# Minibinder variants against an L,D-transpeptidase

The target was an L,D-transpeptidase from the Terrabacteria group.

Target sequence: MPAISVLCPSLRSLSPPPIAQQIGTLKNSQRRWIEINLSTQRLIAWQGKQPVYAVVISSGKAKTPTRSGLFEIHKKRRLDRMRGEDYDIPNVPFAMYYDGGYAIHGVYWHRQFGTPVSHGCINLALDHARWLYNWAGIGTPIAIHP

Starting binder sequence: GENNEVEVKNEEDLIEQLKKLSPGDSKVFGYLVAYMEQKEKFTEEAKEEIRALIRDRMKAIPPVNLEYVMEPLAR

Structure prediction before any mutation:
């Protein structure tokens, strides 16, 4: 029995492209962009296909996982208050928001880099957060994947 | 917060402002950020003094873990 999907294979490609394809597009560009690998807990800052900075991060723990996908930085704050249902941090440094209230930011309250312990944000050591904050601008793509 | 924003002109200005800051005043977080933004331009002597001043002001802010702040500042 022929399925409707056989007659319209291109309709399945109308869904968002796989993250690997979106990464390929970024690597073929001249853009600055950020890759976050949740499996390795690594962040790489890229210029097209050239890695320019690499650090160990801490992403969201299993109960509050970091969302995968392609995002872009839409707000930057040198210091900001971050509140959620069970946390309130009044002086979060170097915050780069990319998905509503979720951000890449500096931390001074833990150093468990390499272990997913956050409430969903991407945690960097202070010096790495400062570097990334200076390097990345509004509109910088962020590709997050397992 | 909004009351923790600071303006820092140079390393001498940062030292002077930190010396006037009361221990435990959360404005030290503004100076922390300013230091991280500008430290590449500072002498090693100024960096050492600024880190000591930041440490002294922050140790009065519970529940800050000073090691987690001071290690990245030294790098």

All structures and binding effects described here were computed, and none was measured.

## Phe29→Ser

Under Phe29→Ser, predicted binding was far worse than for the starting design. In the binder's second helix, Phe29 had rested against target Leu79, Asn91 and Tyr108. With serine, the binder could not be placed reliably, suggesting that a small polar group could not replace the broad aromatic surface.

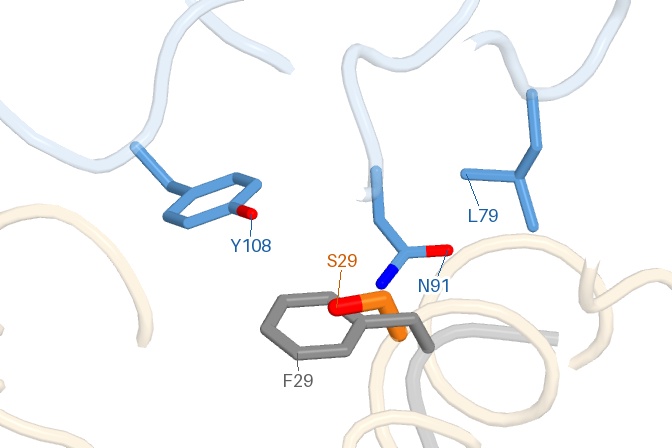
Phe29→Ser, with the old side chain in gray, the new one in orange, and target Leu79, Asn91 and Tyr108 in blue. Only one of the repeated predictions is pictured each time, with dashes for its possible hydrogen bonds; the text follows the consensus of the predictions, so the two can differ.

## Val33→Tyr

Introduced into the starting binder, Val33→Tyr was a severe setback for predicted binding. Val33, one helical turn beyond Phe29, had nestled among target Arg78, Leu79 and Phe94. The tyrosine design yielded no dependable complex, probably because its ring was too large for that space.

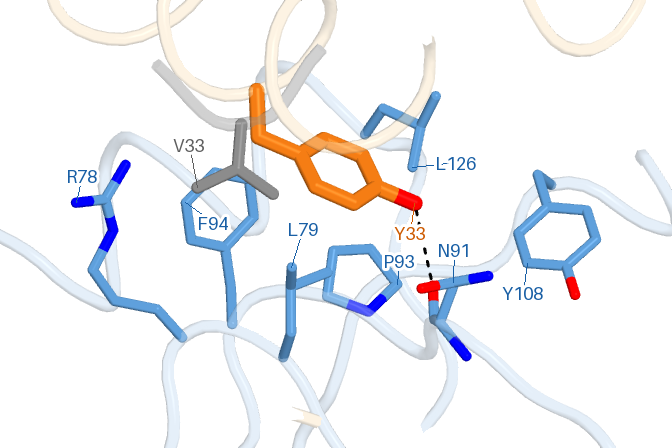
Val33→Tyr among target residues including Arg78, Leu79 and Phe94.

## Asn65→Gln

Per the model, binding after Asn65→Gln moved sharply downward from the start. This binder loop residue went from grazing target Tyr108 to grazing target Pro90 and Asn91 as the binder shifted. Salt bridges formed from binder Lys39 and Glu40 to target Asp127 and Arg130, but binder Glu67 lost its bridge to target Arg111. The new charge pairs apparently did not compensate for the displacement.

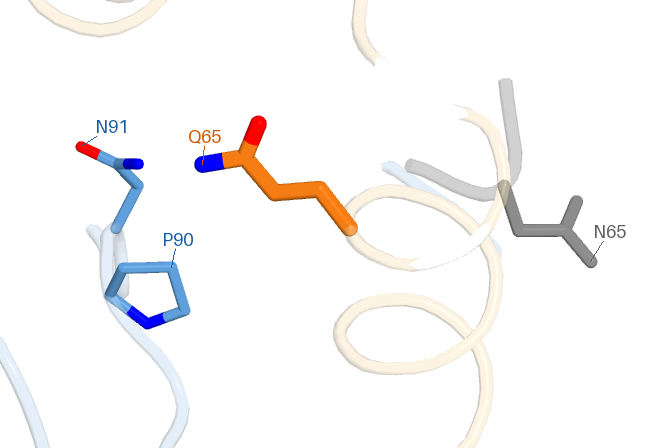
Asn65→Gln near target Pro90 and Asn91, with the old binder laid onto the new pose.

## Asn65→Leu/Tyr68→Trp

Under Asn65→Leu/Tyr68→Trp, interaction with the target was predicted to be strongly disfavoured relative to the start. Tyr68, in the binder's fourth helix, had lain along target Tyr108, Trp109, His110 and Arg111, whereas the bulkier tryptophan met only target Val107. Leu65 made no lasting contact, the binder moved, and its Glu71 lost a salt bridge to target Arg111. Either edit could have been responsible.

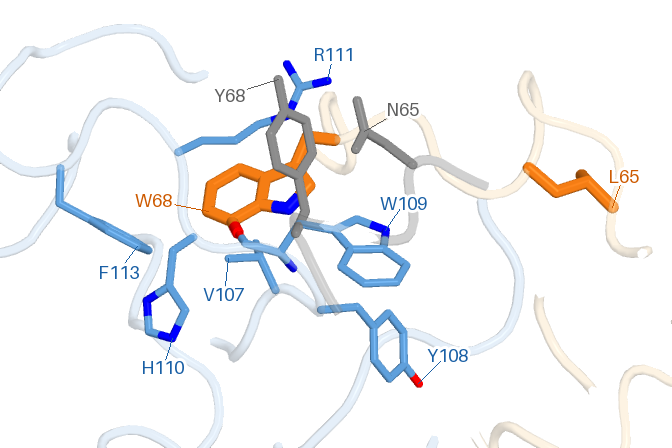
Asn65→Leu/Tyr68→Trp beside target Val107 through Arg111 and Phe113, with the old binder laid onto the new pose.

## Gly1→Gln

The computed outcome of Gly1→Gln for target engagement was essentially no change. Glycine at the binder's N-terminus had no stable partner. Glutamine reached target Arg81, while binder Glu67 stopped packing against target Arg111. A contact from a flexible chain end may have been worth little, and the starting design remained the best so far.

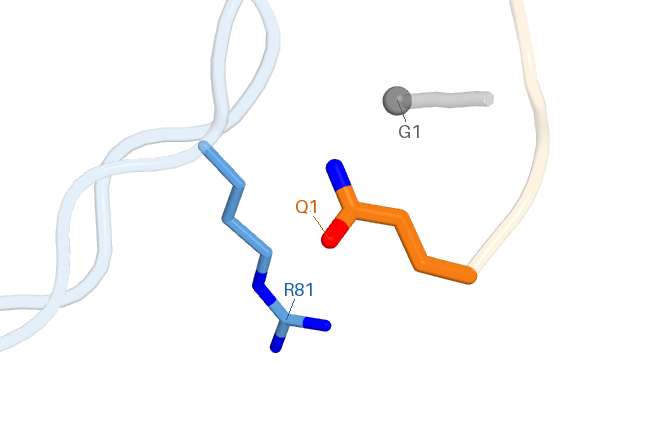
Gly1→Gln near target Arg81, with the old binder laid onto the new pose.

## Leu32→Met

With Leu32→Met applied, predicted binding was enhanced. Leu32, in the binder's second helix, had contacted only target Leu126. Methionine kept that contact and added target Pro93, while binder Glu37 gained packing against target Arg78. The longer, flexible side chain plausibly spanned the two nonpolar residues better than branched leucine. This became the best design so far.

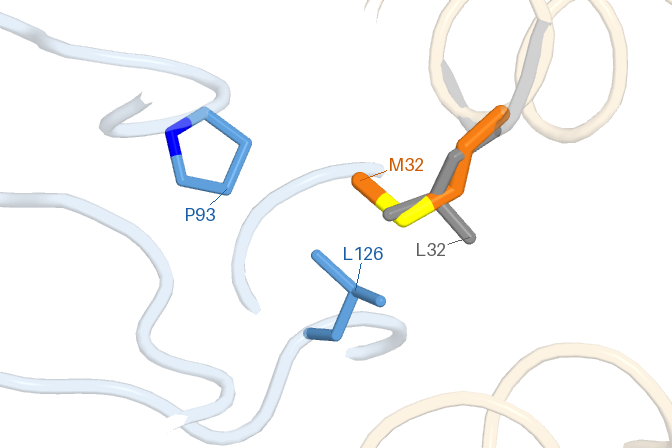
Leu32→Met with target Pro93 and Leu126.

## Phe29→Pro/Glu37→Lys

Under Phe29→Pro/Glu37→Lys, modelled binding was far worse than for the Met32 design, and no credible bound arrangement emerged. Proline removed the ring that had met target Leu79, Asn91 and Tyr108, and may have distorted the second helix. Lysine put a positive charge where glutamate had paired with target Arg78. The two effects could not be separated.

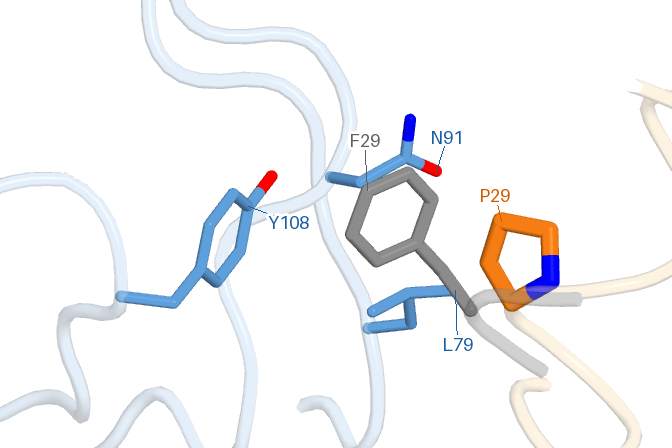
Phe29→Pro with target Leu79, Asn91 and Tyr108, the variant laid onto the earlier design's pose.

## Phe29→Leu

Introduced into the Met32 design, Phe29→Leu was a major setback for predicted binding. Although leucine preserved the position's hydrophobic character, the binder again lacked a reliable placement. Together with the serine result, this suggested that target Leu79, Asn91 and Tyr108 called for the size or flat face of an aromatic ring.

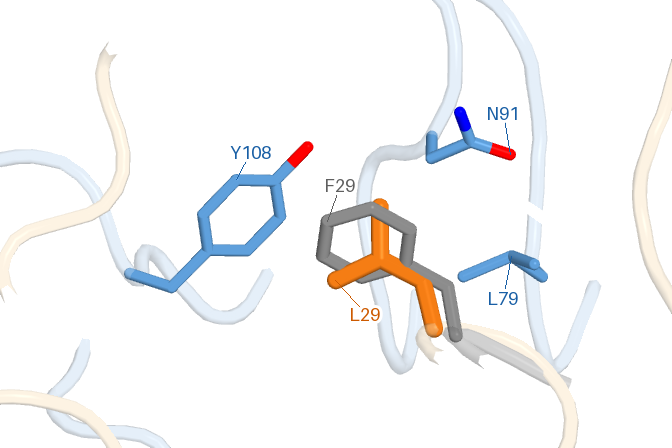
Phe29→Leu with target Leu79, Asn91 and Tyr108.

## Pro63→Gly

Per the model, binding after Pro63→Gly moved upward relative to the best design so far. Proline, in the loop before the binder's fourth helix, had made no persistent contact, and glycine only brushed target Tyr108 and Trp109. Packing against target Arg78 passed from binder Glu37 to Glu5. These small changes did not explain the gain, though a freer backbone may have helped the loop settle. Gly63 was carried forward with Met32.

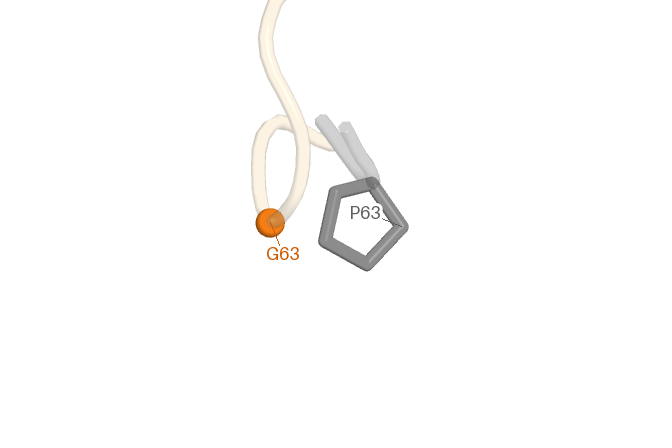
Pro63→Gly, with the old binder laid onto the new pose and no target residue close enough to draw.

## Asn4→Glu/Ser26→Glu

The predicted outcome of Asn4→Glu/Ser26→Glu was no appreciable change in engagement. Binder loop position 4 gave up its hydrogen bond to target Asn91, while position 26 in the second helix, previously just within reach of that residue, formed one. Binder Met32 also lost contact with target Pro93. One hydrogen bond may have offset the other, and neither edit was kept.

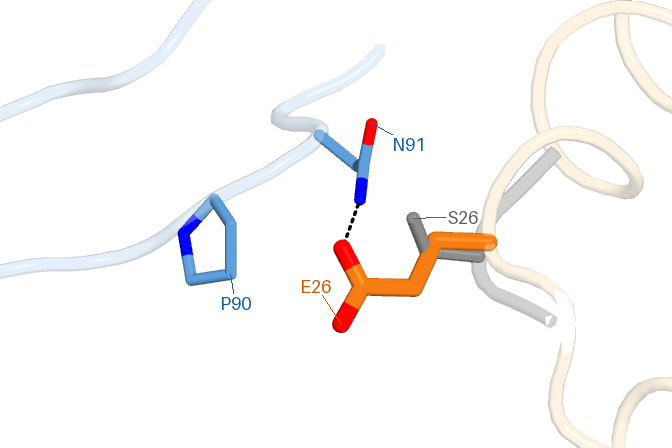
Ser26→Glu with target Pro90 and Asn91.

## Glu5→Met/Pro72→Val

With Glu5→Met/Pro72→Val applied, binding was expected to be enhanced. In the binder's N-terminal loop, methionine gave up glutamate's salt bridge to target Arg78 but still lay against that residue and added nonpolar contact with target Leu79. Val72 retained proline's contacts with target Leu126 and Asp127, and may have allowed a more regular fourth helix. Binder Tyr68 gained a hydrogen bond to the backbone of target Val107, while binder Val33 drew away from target Arg78. Neither edit could be credited alone, and both joined the best design so far.

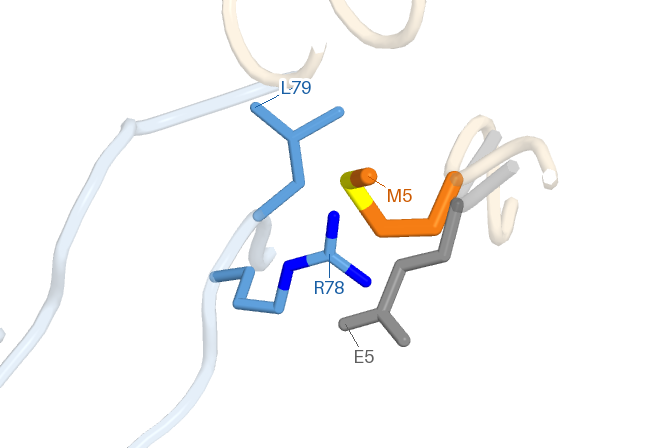
Glu5→Met with target Arg78 and Leu79.

## Asn4→Tyr/Asn65→Ile

Under Asn4→Tyr/Asn65→Ile, computed binding was far worse. In the best design so far, Asn65 formed a backbone-to-backbone hydrogen bond with target Tyr108 and leaned on target Trp109; isoleucine kept only the latter contact. Binder Tyr4 packed against target Leu79 and Asn91 but lacked asparagine's hydrogen bond, and binder Met32 parted from target Leu126. These losses presumably outweighed the added packing and a new salt bridge from binder Glu40 to target Arg130.

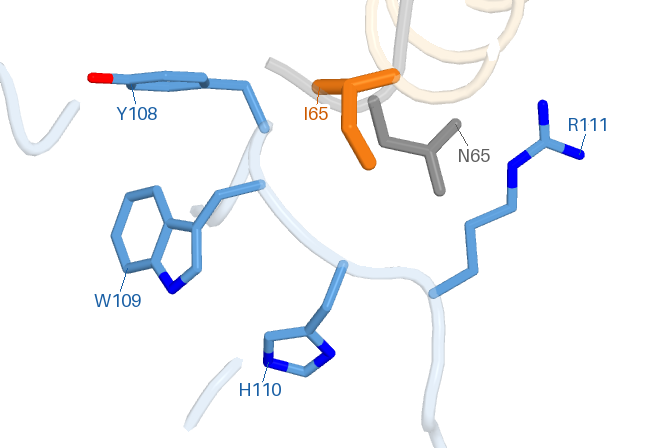
Asn65→Ile with target Tyr108, Trp109, His110 and Arg111.

## Val6→Tyr

Introduced into the best design so far, Val6→Tyr was neutral for predicted binding and was not retained. The loop valine had skimmed target Arg78, whereas tyrosine settled against target Leu79. Binder Met5 traded packing on Arg78 for a backbone hydrogen bond, and binder Phe29 and Asn4 lost their contacts with target Leu79 and Asn91, respectively. The ring seemed merely to redistribute interactions.

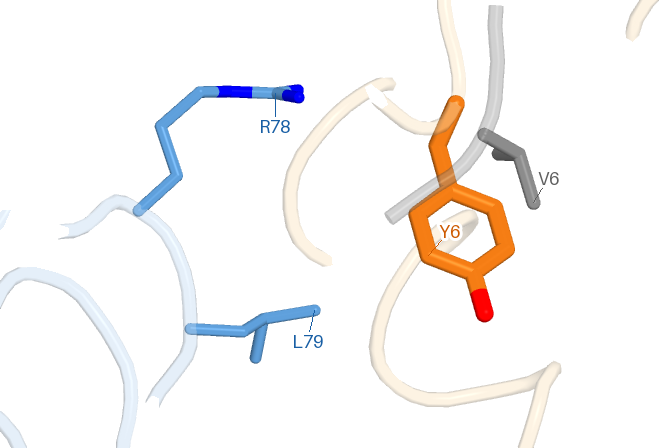
Val6→Tyr with target Arg78 and Leu79.

## Gly30→Trp/Val72→Tyr

Per the model, binding after Gly30→Trp/Val72→Tyr fell far below that of the best design so far. In the second helix, tryptophan contacted target Arg78 and Leu79, where glycine had scarcely reached Leu79. Binder Tyr72 kept valine's partners, target Leu126 and Asp127. However, binder Asn4, Met5 and Met32 lost contacts with target Asn91, Leu79 and Leu126, respectively, suggesting that one or both large rings crowded the interface.

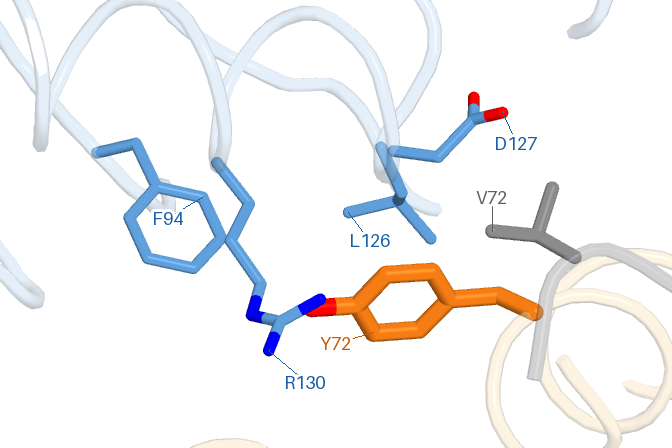
Val72→Tyr with target Phe94, Leu126, Asp127 and Arg130.

## Val69→Tyr

Under Val69→Tyr, the modelled interaction was heavily disfavoured. Val69, in the binder's fourth helix, had fitted against target Tyr108 and Leu126, and tyrosine left the binder without a trustworthy bound position. As at binder position 33, a space suited to compact valine probably could not hold the ring.

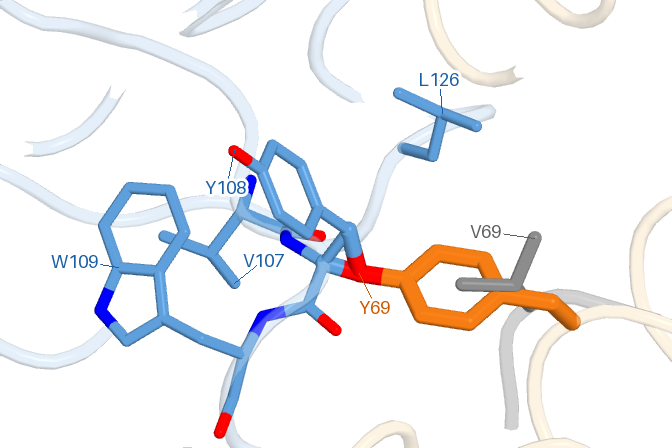
Val69→Tyr with target Val107, Tyr108, Trp109 and Leu126.

## Asn65→Glu

Asn65→Glu left predicted engagement about the same and was not carried forward. Glutamate preserved the backbone hydrogen bond with target Tyr108 and the contact with target Trp109. It also reached target His110, which binder Tyr68 relinquished, while binder Val33 lost touch with target Leu79. The similarly sized glutamine had fared badly before Gly63 and the other retained edits were present, so tolerance here may have depended on loop conformation more than side-chain length.

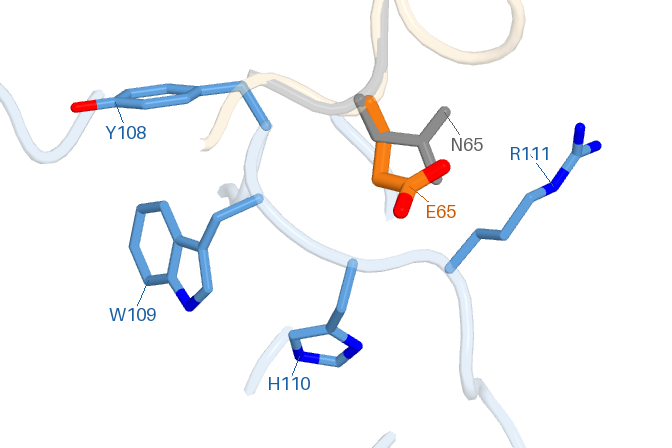
Asn65→Glu with target Tyr108, Trp109, His110 and Arg111.

## Ser26→Phe/Val64→Leu

With Ser26→Phe/Val64→Leu applied, predicted binding was greatly reduced. Binder position 26 went from faint contact with target Asn91 to packing against target Pro90, and loop position 64 stayed against target Tyr108. Binder Val33 regained target Arg78, but binder Tyr68 lost target His110 and Phe113. Added bulk at either edited site may have unseated that tyrosine.

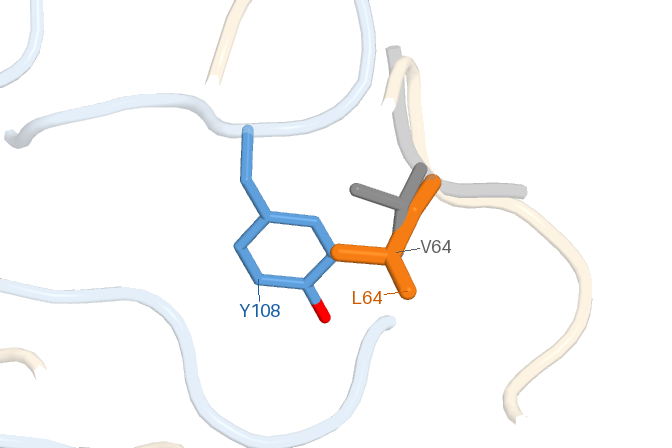
Val64→Leu with target Tyr108.

## Val33→Ile

Under Val33→Ile, computed binding was essentially unaffected, and valine stayed. Isoleucine met the same target residues, Leu79 and Phe94. Binder Glu37 gained a hydrogen bond to target Asn134, while binder Met36 lost contact with target Asp127. The site apparently had room for an extra methylene group, though not for tyrosine's ring.

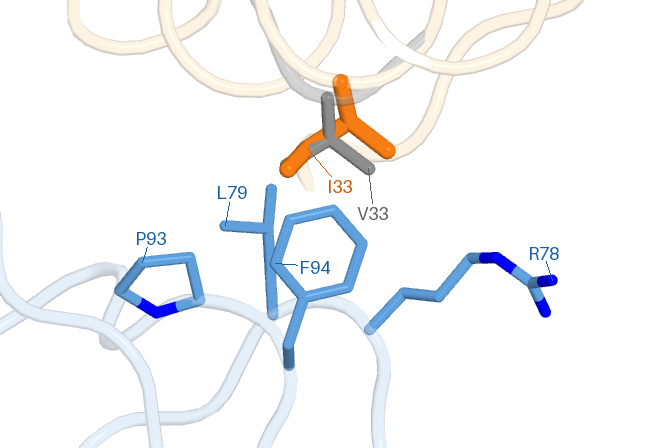
Val33→Ile with target Arg78, Leu79, Pro93 and Phe94.

## Gly30→Leu/Tyr68→Leu

Introduced into the best design so far, Gly30→Leu/Tyr68→Leu was a setback for predicted binding. Binder Leu68 still contacted target Tyr108 and Arg111, but lost tyrosine's packing against target His110, Phe113 and Leu126. Lacking a hydroxyl, it also lost the hydrogen bonds to the target backbone at Val107 and Leu126. Binder Leu30 engaged target Leu79 more fully than glycine had, while binder Met5 came away from target Arg78 and Leu79. Both edits may have contributed, and neither was kept.

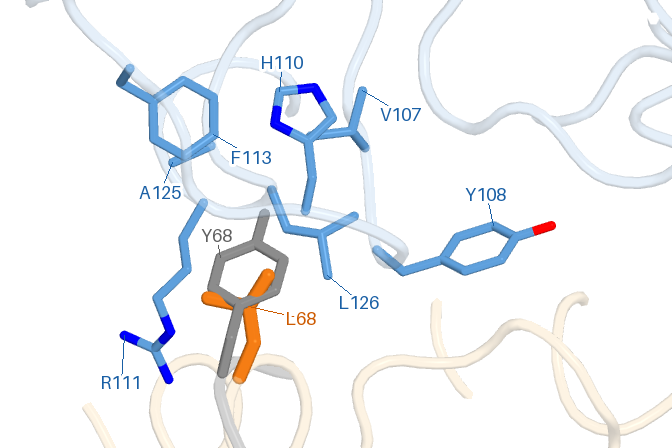
Tyr68→Leu among target residues including Val107, Tyr108, His110, Arg111, Phe113 and Leu126.

## Glu5→Met/Leu32→Met/Pro63→Gly/Pro72→Val

The best design overall carried Glu5→Met/Leu32→Met/Pro63→Gly/Pro72→Val. Its predicted binding was far better than that of the starting design, and its interface was modelled with confidence.

Final binder sequence: GENNMVEVKNEEDLIEQLKKLSPGDSKVFGYMVAYMEQKEKFTEEAKEEIRALIRDRMKAIPGVNLEYVMEVLAR

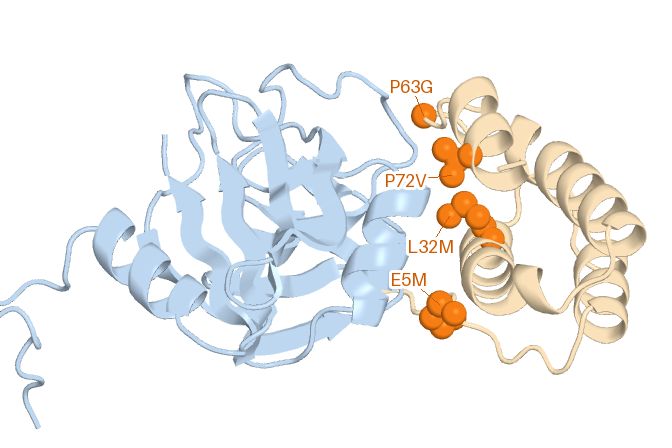
The whole final complex, with the target in pale blue, the binder in pale orange and the side chains that differ from the start as orange spheres.

## What the predictions favoured

The predictions favoured closely fitted hydrophobic side chains on two binder helices, covering target Leu79, Pro93, Phe94, Tyr108 and Leu126. In the second helix, this meant an aromatic ring at 29, flexible methionine at 32 and valine or isoleucine at 33. In the fourth, it meant compact valine at 69 and apparently tyrosine at 68, which combined ring packing with hydrogen bonds to the target backbone but was never edited alone. Binder Met36 also lay in this core, flanked by salt bridges from binder Glu37, Glu71 and Arg75 to target Arg78, Arg111 and Asp127, respectively, although their individual contributions were untested.

Elsewhere in the binder, the predictions favoured glycine at 63, the pairing of Met5 with Val72, and asparagine or glutamate at 65 with its backbone bonded to target Tyr108. They argued against removing the ring at 29, placing tyrosine at 33 or 69, and adding bulk that won new contacts at the expense of those made by binder Met32 or Tyr68.